The target was a small phage protein from Bacillota, or possibly one domain of it. Its site was a largely hydrophobic surface formed by helices and flanked by loops, and the binder was a 120-residue nanobody.

Target sequence: MNFKNLVNEVKKQTSKDYEVCSDIINAYEKYCEEEIKRPFKEDIDTNMIDWISSSTNYDAQTVNVVLVSLVSIVREGLKNKIPFMK

Starting nanobody: QVQLQESGGGSVQAGGSLRLSCVASGSIFGILLIDWYRQAPGKQRELVAGILNAGDTRYGDFVKGRFTISRDNAKNTVYLQMDSLKPEDTAVYYCAAIKILRFFGLDEYWGHGTQVTVSS

Folding the sequences together gives this model.
Amino acid sequence: MNFKNLVNEVKKQTSKDYEVCSDIINAYEKYCEEEIKRPFKEDIDTNMIDWISSSTNYDAQTVNVVLVSLVSIVREGLKNKIPFMK
Amino acid sequence: QVQLQESGGGSVQAGGSLRLSCVASGSIFGILLIDWYRQAPGKQRELVAGILNAGDTRYGDFVKGRFTISRDNAKNTVYLQMDSLKPEDTAVYYCAAIKILRFFGLDEYWGHGTQVTVSS
């Protein structure tokens, strides 16, 4: 999966503009790499939402909706590669 | 890219123990999980144990508490402690990793395997 396809899938699931989805996904990558030093975090908590909202200037509700879609897409990809992952 | 190297396999009598090691090297940032799989001749590869980057662990049903997966992040190494070994545990054991790439692509990496043989 490439970035454009990922953003379009998130856009489809959330009905948010491409740029909104793209900005939040990029901020999520920065947060994971720089703030928590983890490549991926399934648990969407208030620290993550607040950091991304401040970084992108999108409201917390919009950030949450995009992140839920993003994490769901990545988790489904993991299920496809790991037979026992639920 | 990522290289995975298994070690610690060998022959042991039933009831014995072995500890397998999986060392990850190369471009290892982005590894979400490392699993151990096994494959006996004529059988399908099956999950033995797995450990997520966050520390959560999982086990195949046949393990029934006999094996323990753990991690030493300083050495980029995942261990499989195998106790109370049975002849049916005889197989080649493989280490596998799932890596998330920039833009959330997923890649899968496999080691070459290490033989475990359990005599009755």
């Amino acid at each position: 999966m490439n970035f454009k396809n990922l953003v379009n899938e998130v856009k489809k699931q959330t009905s948010k503009d491409y740029e909104v989805c793209s900005d939040i996904i990029n901020a999520y990558e920065k947060y994971c790499e720089e703030e928590i030093k983890r490549p991926f975090k399934e648990d969407i908590d208030t620290n993550m939402i607040d950091w991304i909202s401040s970084s992108t200037n999108y409201d917390a509700q919009t950030v949450n909706v995009v992140l839920v879609s993003l994490v769901s897409i990545v988790r489904e990809g993991l299920k496809n590669k790991i037979p026992f992952m639920k | 890219q990522v290289q995975l190297q298994e070690s610690g396999g060998g022959s042991v009598q039933a009831g014995g123990s072995l500890r397998l090691s999986c060392v990850a090297s190369g471009s290892i940032f982005g590894i979400l999980l490392i699993d151990w799989y096994r494959q006996a001749p004529g059988k399908q590869r099956e999950l033995v144990a797995g450990i997520l980057n966050a520390g959560d662990t999982r086990y195949g049903d046949f393990v029934k508490g006999r094996f323990t997966i753990s991690r030493d992040n300083a050495k980029n190494t995942v261990y499989l402690q195998m106790d109370s070994l049975k002849p049916e545990d005889t197989a080649v054991y493989y280490c596998a990793a799932i890596k998330i790439l920039r833009f959330f692509g997923l890649d899968e990496y496999w080691g070459h395997g290490t033989q475990v043989t359990v005599s009755s």

Numbering runs sequentially along each chain, not by an antibody scheme. On the target, the helices contributed Phe3, Leu6, Ile25, Tyr28, Glu29, Glu33, Leu70, Val74, Gly77, Leu78 and Lys81, and the loops Met1, Lys37 to Phe40 and Ile82 to Phe84. All structures and effects came from comparing computer-predicted complexes, and none was measured. Each mutant was built on the best design so far, called the template. Replaced residues always belong to the nanobody, and the residues they touch to the target.

The first mutant was p.Leu32Ala + p.Phe104Gln. In CDR1, Leu32 had rested on Pro39, Phe40 and Leu78, while Phe104 in CDR3 had sat among Leu6, Ile25, Tyr28, Glu29, Leu70 and Val74. The result was a looser predicted binder than the template, and it could not be placed reliably on the target. Shrinking one hydrophobic side chain and making the other polar probably cost nonpolar packing, though their effects could not be separated.

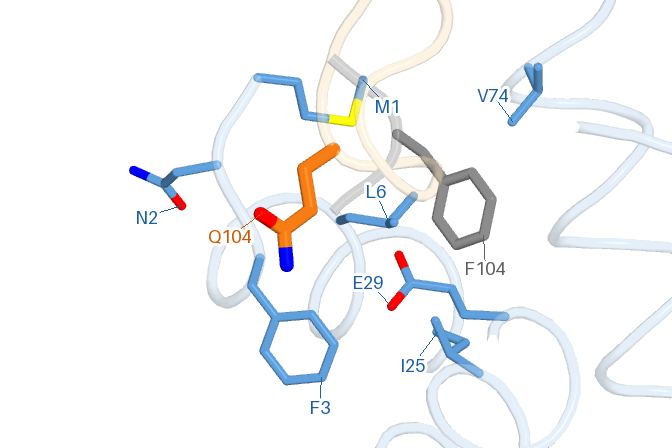
The p.Phe104Gln replacement, laid onto the earlier design's pose near target Phe3, Leu6, Ile25, Glu29 and Val74, with the old side chain gray, the new one orange and target residues blue. In every panel, a dashed line is a polar contact in that particular model; the text goes by what most predictions agree on, which may be fewer bonds.

In p.Ile98Leu, a CDR3 residue lying against Lys81 and Ile82 was exchanged for its isomer. The computed effect on binding was flat, and the template stayed. The mutant's pose was too uncertain to say what the leucine touched.

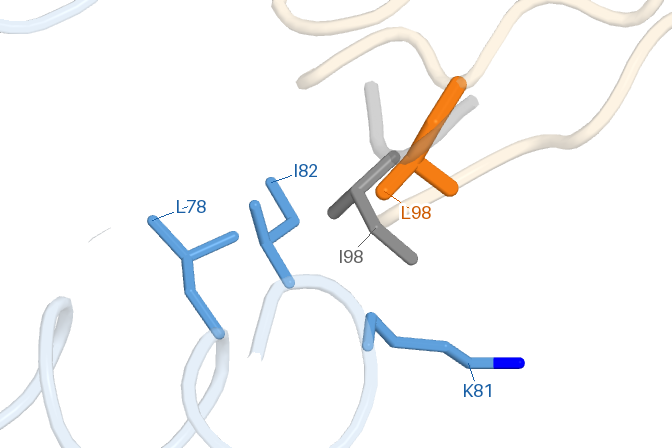
The p.Ile98Leu replacement beside target Leu78, Lys81 and Ile82.

Next came p.Phe29Pro + p.Phe103Leu. Phe29 in CDR1 had leaned on Glu33 and Arg38, and Phe103 in CDR3 had covered Phe3 while its backbone hydrogen-bonded to Glu29. With both replacements, binding was predicted to be poorer. No dependable pose emerged, so the idea that proline distorted CDR1 remained a guess.

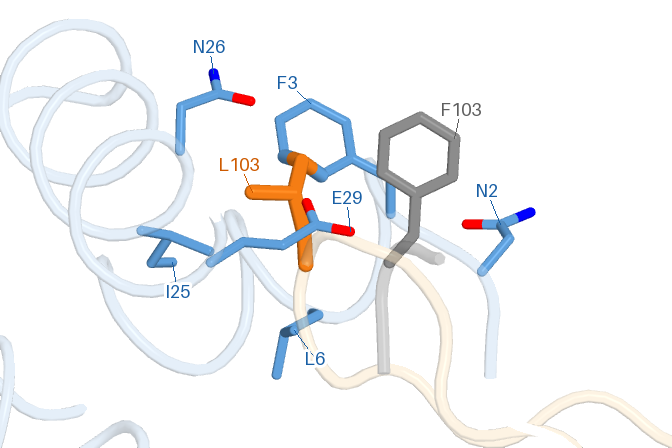
The p.Phe103Leu replacement near target Phe3, Leu6, Ile25 and Glu29.

The mutant p.Asn53Arg + p.Arg58Gly + p.Leu101Gly changed residues that had done little at the interface. Asn53 in CDR2 had grazed Pro39, and neither Arg58 in CDR2 nor Leu101 in CDR3 had held a steady contact. This one was predicted to bind better and became the template. Arg53 now lay on Pro39, Gly58 brushed Phe84 and Gly101 brushed Glu29. The nanobody's framework Leu47 gained Pro83, while its Phe29 lost Glu33 and its Phe104 lost Leu6. Arginine's long aliphatic stem may have suited the proline ring, but no replacement could be credited alone.

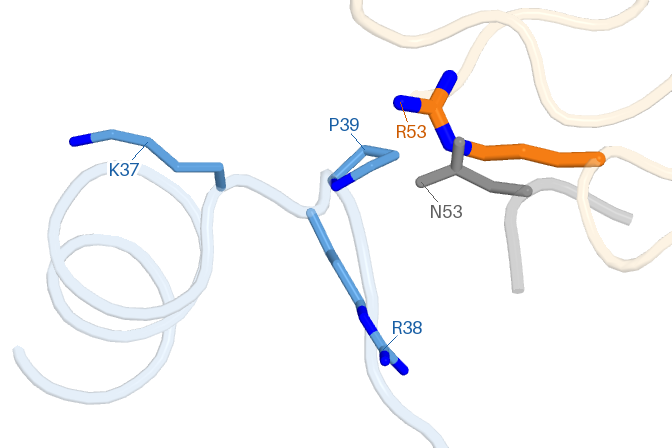
The p.Asn53Arg replacement beside target Lys37, Arg38 and Pro39.

With p.Leu106Ile, the change fell on a CDR3 residue resting on Gly77, Leu78 and Lys81. The modelled association was stronger than the template's, and the replacement was carried forward. Isoleucine kept the same partners, and the nanobody's Phe29 regained Glu33. Branching closer to the backbone may have fitted the helix surface more snugly or steadied the loop.

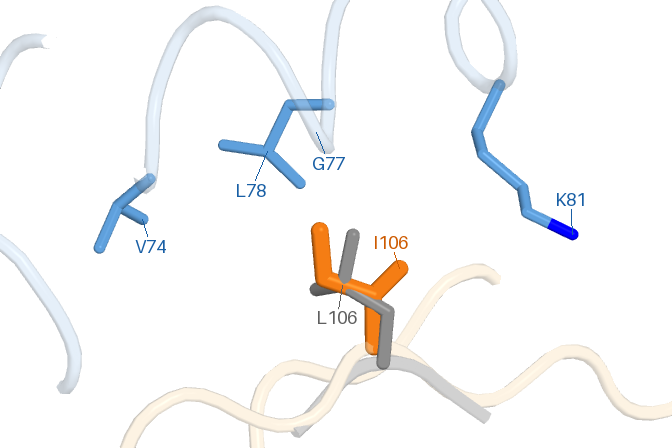
The p.Leu106Ile replacement against target Val74, Gly77, Leu78 and Lys81.

The replacement p.Phe103Gly removed the ring that had covered Phe3, at the position whose backbone bonded to Glu29. It improved predicted binding and entered the template. The Phe3 contact went, but the hydrogen bond survived. The nanobody's Arg102 formed a salt bridge with target Glu33, and its Phe104 picked up Leu6 and Ile25. Glycine's flexibility plausibly let the neighboring ring settle in.

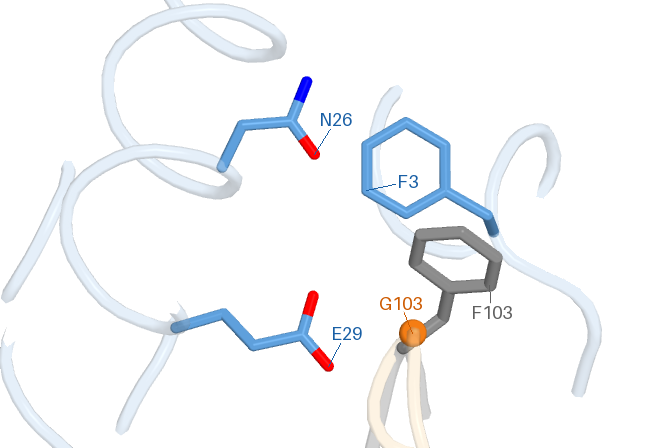
The p.Phe103Gly replacement near target Phe3, Asn26 and Glu29.

In p.Asp35Asn, a CDR1 residue that only skimmed Pro83 lost its negative charge. The mutant was a looser binder in the prediction and was set aside. Asparagine made glancing contacts with Lys81, Pro83 and Phe84, which did not explain the loss, although the acid may have been useful near the positive Lys81.

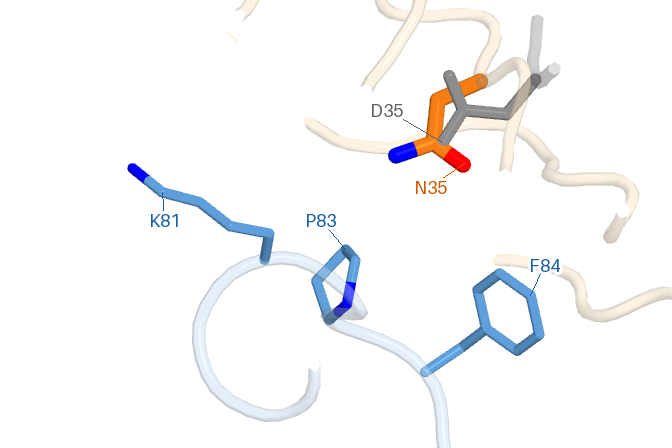
The p.Asp35Asn replacement near target Lys81, Pro83 and Phe84.

Then p.Arg53Tyr put an aromatic ring where arginine had lain on Pro39. The computed effect on binding was negative, so arginine stayed. Tyrosine left the proline and merely grazed Arg38, suggesting that a rigid ring could not follow this target loop as a flexible chain did.

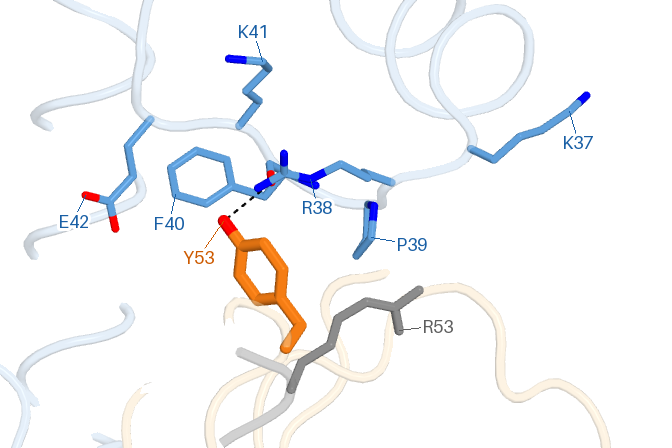
The p.Arg53Tyr replacement beside the target loop from Lys37 to Glu42.

The mutant p.Ile106Leu restored the original side chain against Gly77, Leu78 and Lys81. Binding was predicted to be much poorer, and isoleucine was retained. Leucine touched the same residues, but the nanobody's Ile100 came away from target Phe40. Both directions of the exchange thus favored isoleucine, perhaps because its shape helped position the rest of CDR3.

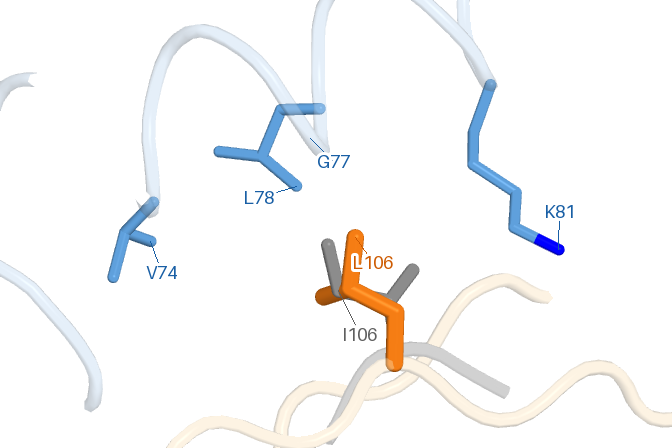
The p.Ile106Leu replacement against target Val74, Gly77, Leu78 and Lys81.

In CDR1, p.Leu33Ser put a small polar residue in place of a leucine that had contacted Ile82 and Phe84. This mutant was predicted to bind far better and took over as the template. Serine held on to Ile82, while the nanobody's Asp35 gained Phe84 and its Ile98 gained Ile82. The leucine had probably been crowding this target loop, keeping it from neighboring nanobody residues.

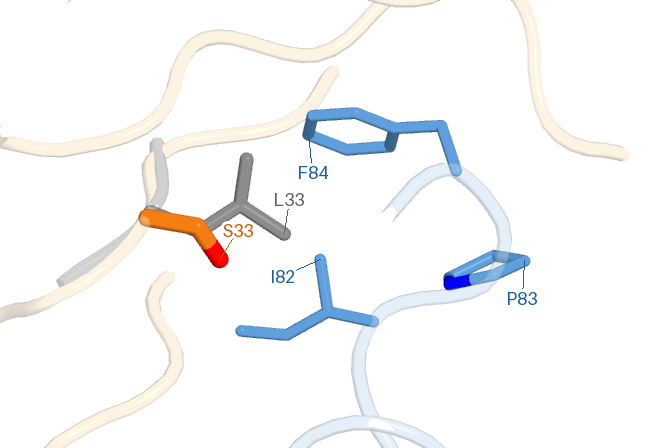
The p.Leu33Ser replacement beside target Ile82, Pro83 and Phe84.

The pair p.Leu32Val + p.Glu108Asp shortened two side chains. Leu32 had by now been resting on Leu78, and Glu108 in CDR3 had both lain along Lys81 and formed a salt bridge with it. The modelled association was stronger, and both replacements were kept. Valine lightly touched Pro39, Leu78 and Ile82, and aspartate preserved the salt bridge without the packing. Less bulk may again have allowed closer seating, though either change could have been responsible.

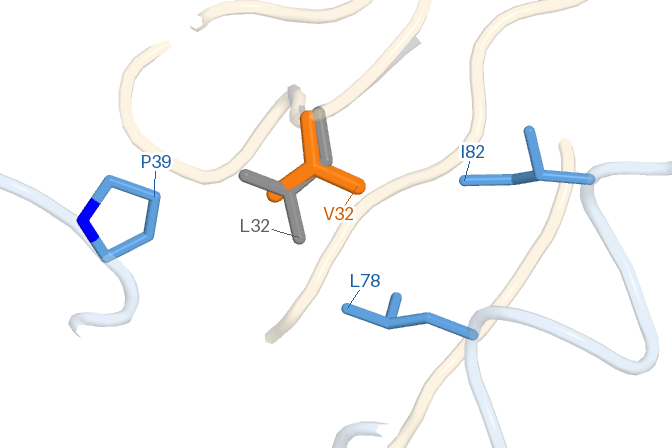
The p.Leu32Val replacement near target Pro39, Leu78 and Ile82.

Larger side chains came in with p.Asp56Glu + p.Gly58Tyr + p.Ile98Phe. Asp56 and Gly58 in CDR2 had just reached Phe84, and Ile98 had sat against Lys81 and Ile82. The combination greatly impaired predicted binding and was dropped. Glu56 had no stable partner, Tyr58 met Phe84, and Phe98 kept only Ile82. The nanobody's Asp35, Leu47 and Leu52 lost their respective contacts with Phe84, Pro83 and Ile82, as though the added bulk had pushed the target loop away.

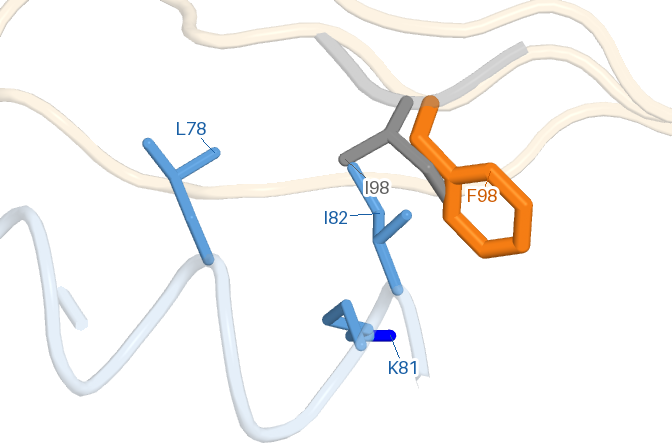
The p.Ile98Phe replacement beside target Leu78, Lys81 and Ile82.

The replacement p.Ile31Trp enlarged a CDR1 residue that had no consistent target contact. It gave a looser predicted binder and was not kept. Tryptophan only brushed Pro39, and the nanobody's Val32 actually settled onto Leu78 and Ile82, so the contacts offered no explanation.

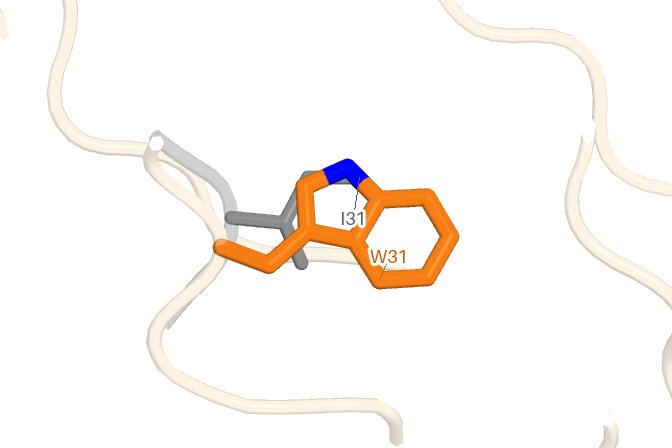
The p.Ile31Trp replacement, with no target residue close enough to be drawn.

In p.Phe104Ile + p.Gly105Phe, the ring seated among Leu6, Ile25, Tyr28, Glu29, Leu70 and Val74 was replaced, along with the adjacent glycine that had grazed Met1. The computed outcome was negative for binding, leaving the template unchanged. Ile104 kept the ring's partners and Phe105 lay on Met1. The nanobody's Val32 and Ile100 gained Pro39 and its Ile106 gained Val74, but its Arg102 lost the bridge to Glu33. Isoleucine may have filled the pocket less fully, or the loop may have needed its glycine.

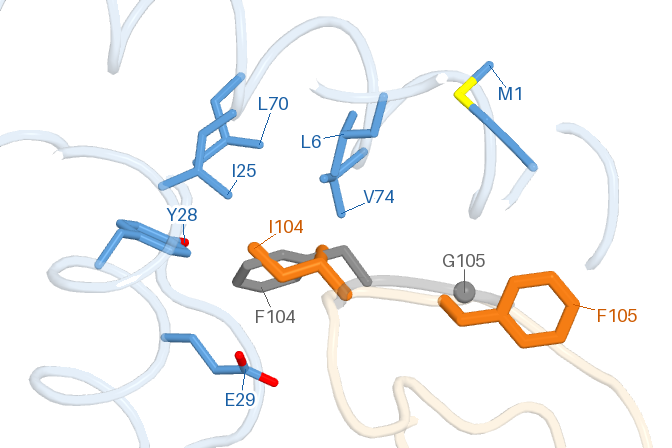
The p.Phe104Ile + p.Gly105Phe replacements among target Met1, Leu6, Ile25, Tyr28, Glu29, Leu70 and Val74.

Next was p.Gly50Ser + p.Gly58Thr + p.Ile100Val. Both CDR2 glycines had lightly touched Phe84, and Ile100 in CDR3 had spanned Phe40 and Leu78. Binding was expected to be much poorer, and none of these went forward. Ser50 made no lasting contact, Thr58 pressed on Phe84, and Val100 reached only Leu78. The nanobody's Asp35 also lost Phe84. Crowding at Phe84 and the shorter reach toward Phe40 were both plausible causes.

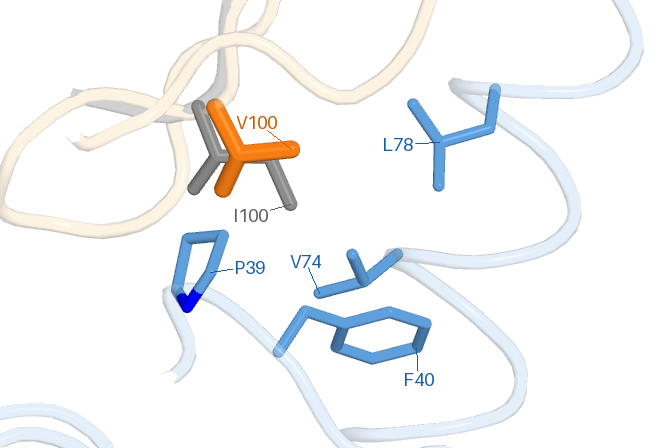
The p.Ile100Val replacement near target Pro39, Phe40, Val74 and Leu78.

With p.Gly103His, a ring returned to the position that had been holding Glu29 through its backbone alone. The prediction showed neither gain nor loss, and glycine stayed. Histidine kept the hydrogen bond and recovered Phe3, while the nanobody's Arg102 lost its bridge to Glu33. Glycine was evidently not essential, and the backbone bond seemed to be the constant feature here.

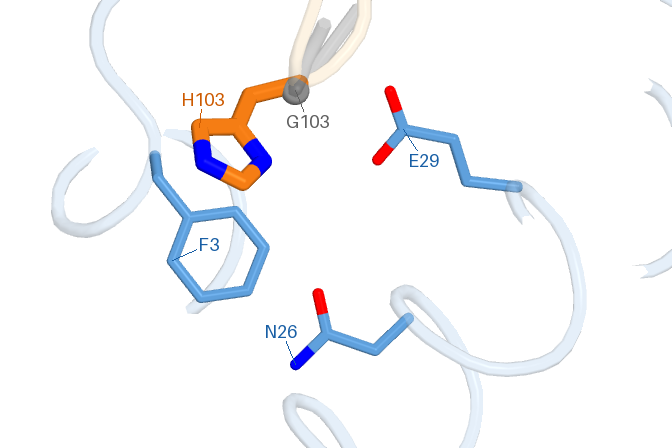
The p.Gly103His replacement near target Phe3, Asn26 and Glu29.

The replacement p.Arg102Lys altered the CDR3 residue that formed the salt bridge with Glu33. The modelled association was about as strong as before, so the template stood. Lysine made no such bridge and only skimmed Glu29, which suggested that this ion pair contributed little.

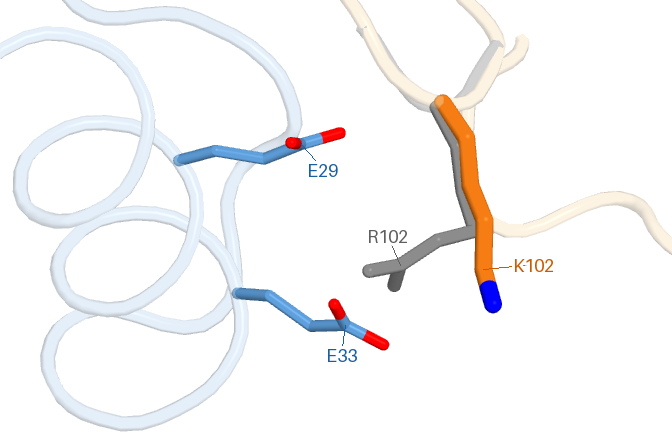
The p.Arg102Lys replacement near target Glu29 and Glu33.

In p.Gly50Asp + p.Asp108Glu, the glycine bordering Phe84 acquired a side chain, and the aspartate paired with Lys81 was lengthened. This impaired predicted binding, and the mutant was discarded. Glu108 kept the salt bridge and lay along Lys81 again. Asp50 contacted Phe84, but the nanobody's Asp35 and Leu52 both lost that ring. A carboxylate probably made a poor substitute for those partners, though its effect was not isolated.

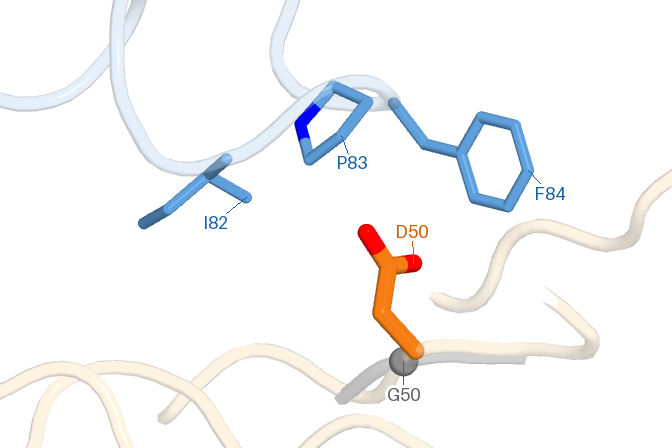
The p.Gly50Asp replacement beside target Ile82, Pro83 and Phe84.

The best design overall carried p.Leu32Val + p.Leu33Ser + p.Asn53Arg + p.Arg58Gly + p.Leu101Gly + p.Phe103Gly + p.Leu106Ile + p.Glu108Asp. It was predicted to bind far better than the starting nanobody, with a confidently modelled interface.

Final nanobody: QVQLQESGGGSVQAGGSLRLSCVASGSIFGIVSIDWYRQAPGKQRELVAGILRAGDTGYGDFVKGRFTISRDNAKNTVYLQMDSLKPEDTAVYYCAAIKIGRGFGIDDYWGHGTQVTVSS

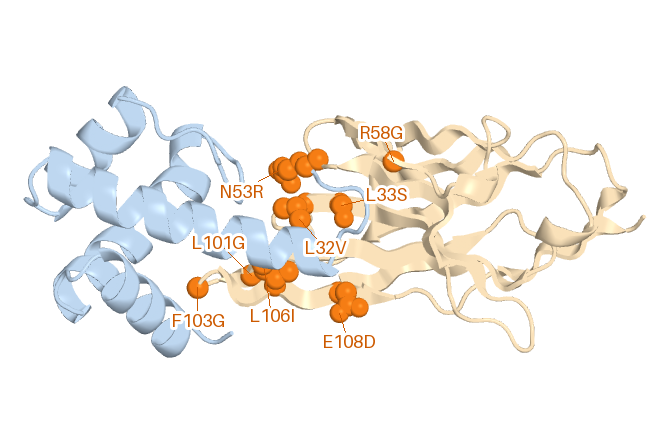
The whole final complex, with the target pale blue, the binder pale orange and the side chains that differ from the start as orange spheres.

Taken together, the predictions favored a hydrophobic CDR3 laid across the target's helices. Its Phe104 occupied the pocket around target Leu6, Ile25, Tyr28, Leu70 and Val74, although it was never replaced alone. Its Ile106, clearly preferred to leucine, covered Gly77, Leu78 and Lys81, while its Ile100 reached Phe40 and Leu78 and its Ile98 met Lys81 and Ile82. Position 103 supplied a backbone hydrogen bond to target Glu29, with glycine or histidine serving about equally. The nanobody's Asp108 paired with Lys81, whereas the salt bridge from its Arg102 appeared dispensable. At target Pro39, the models preferred arginine to tyrosine at nanobody position 53, with the nanobody's Phe29 lying along the same loop.

Around target Ile82 to Phe84, the predictions favored leaving room. That meant serine at nanobody position 33 and glycines at 50 and 58, with the nanobody's Asp35, Leu47 and Leu52 meeting the loop. They argued against added bulk there, asparagine at 35 and tryptophan at 31. A new contact was of little value to this target when it displaced others that already fitted.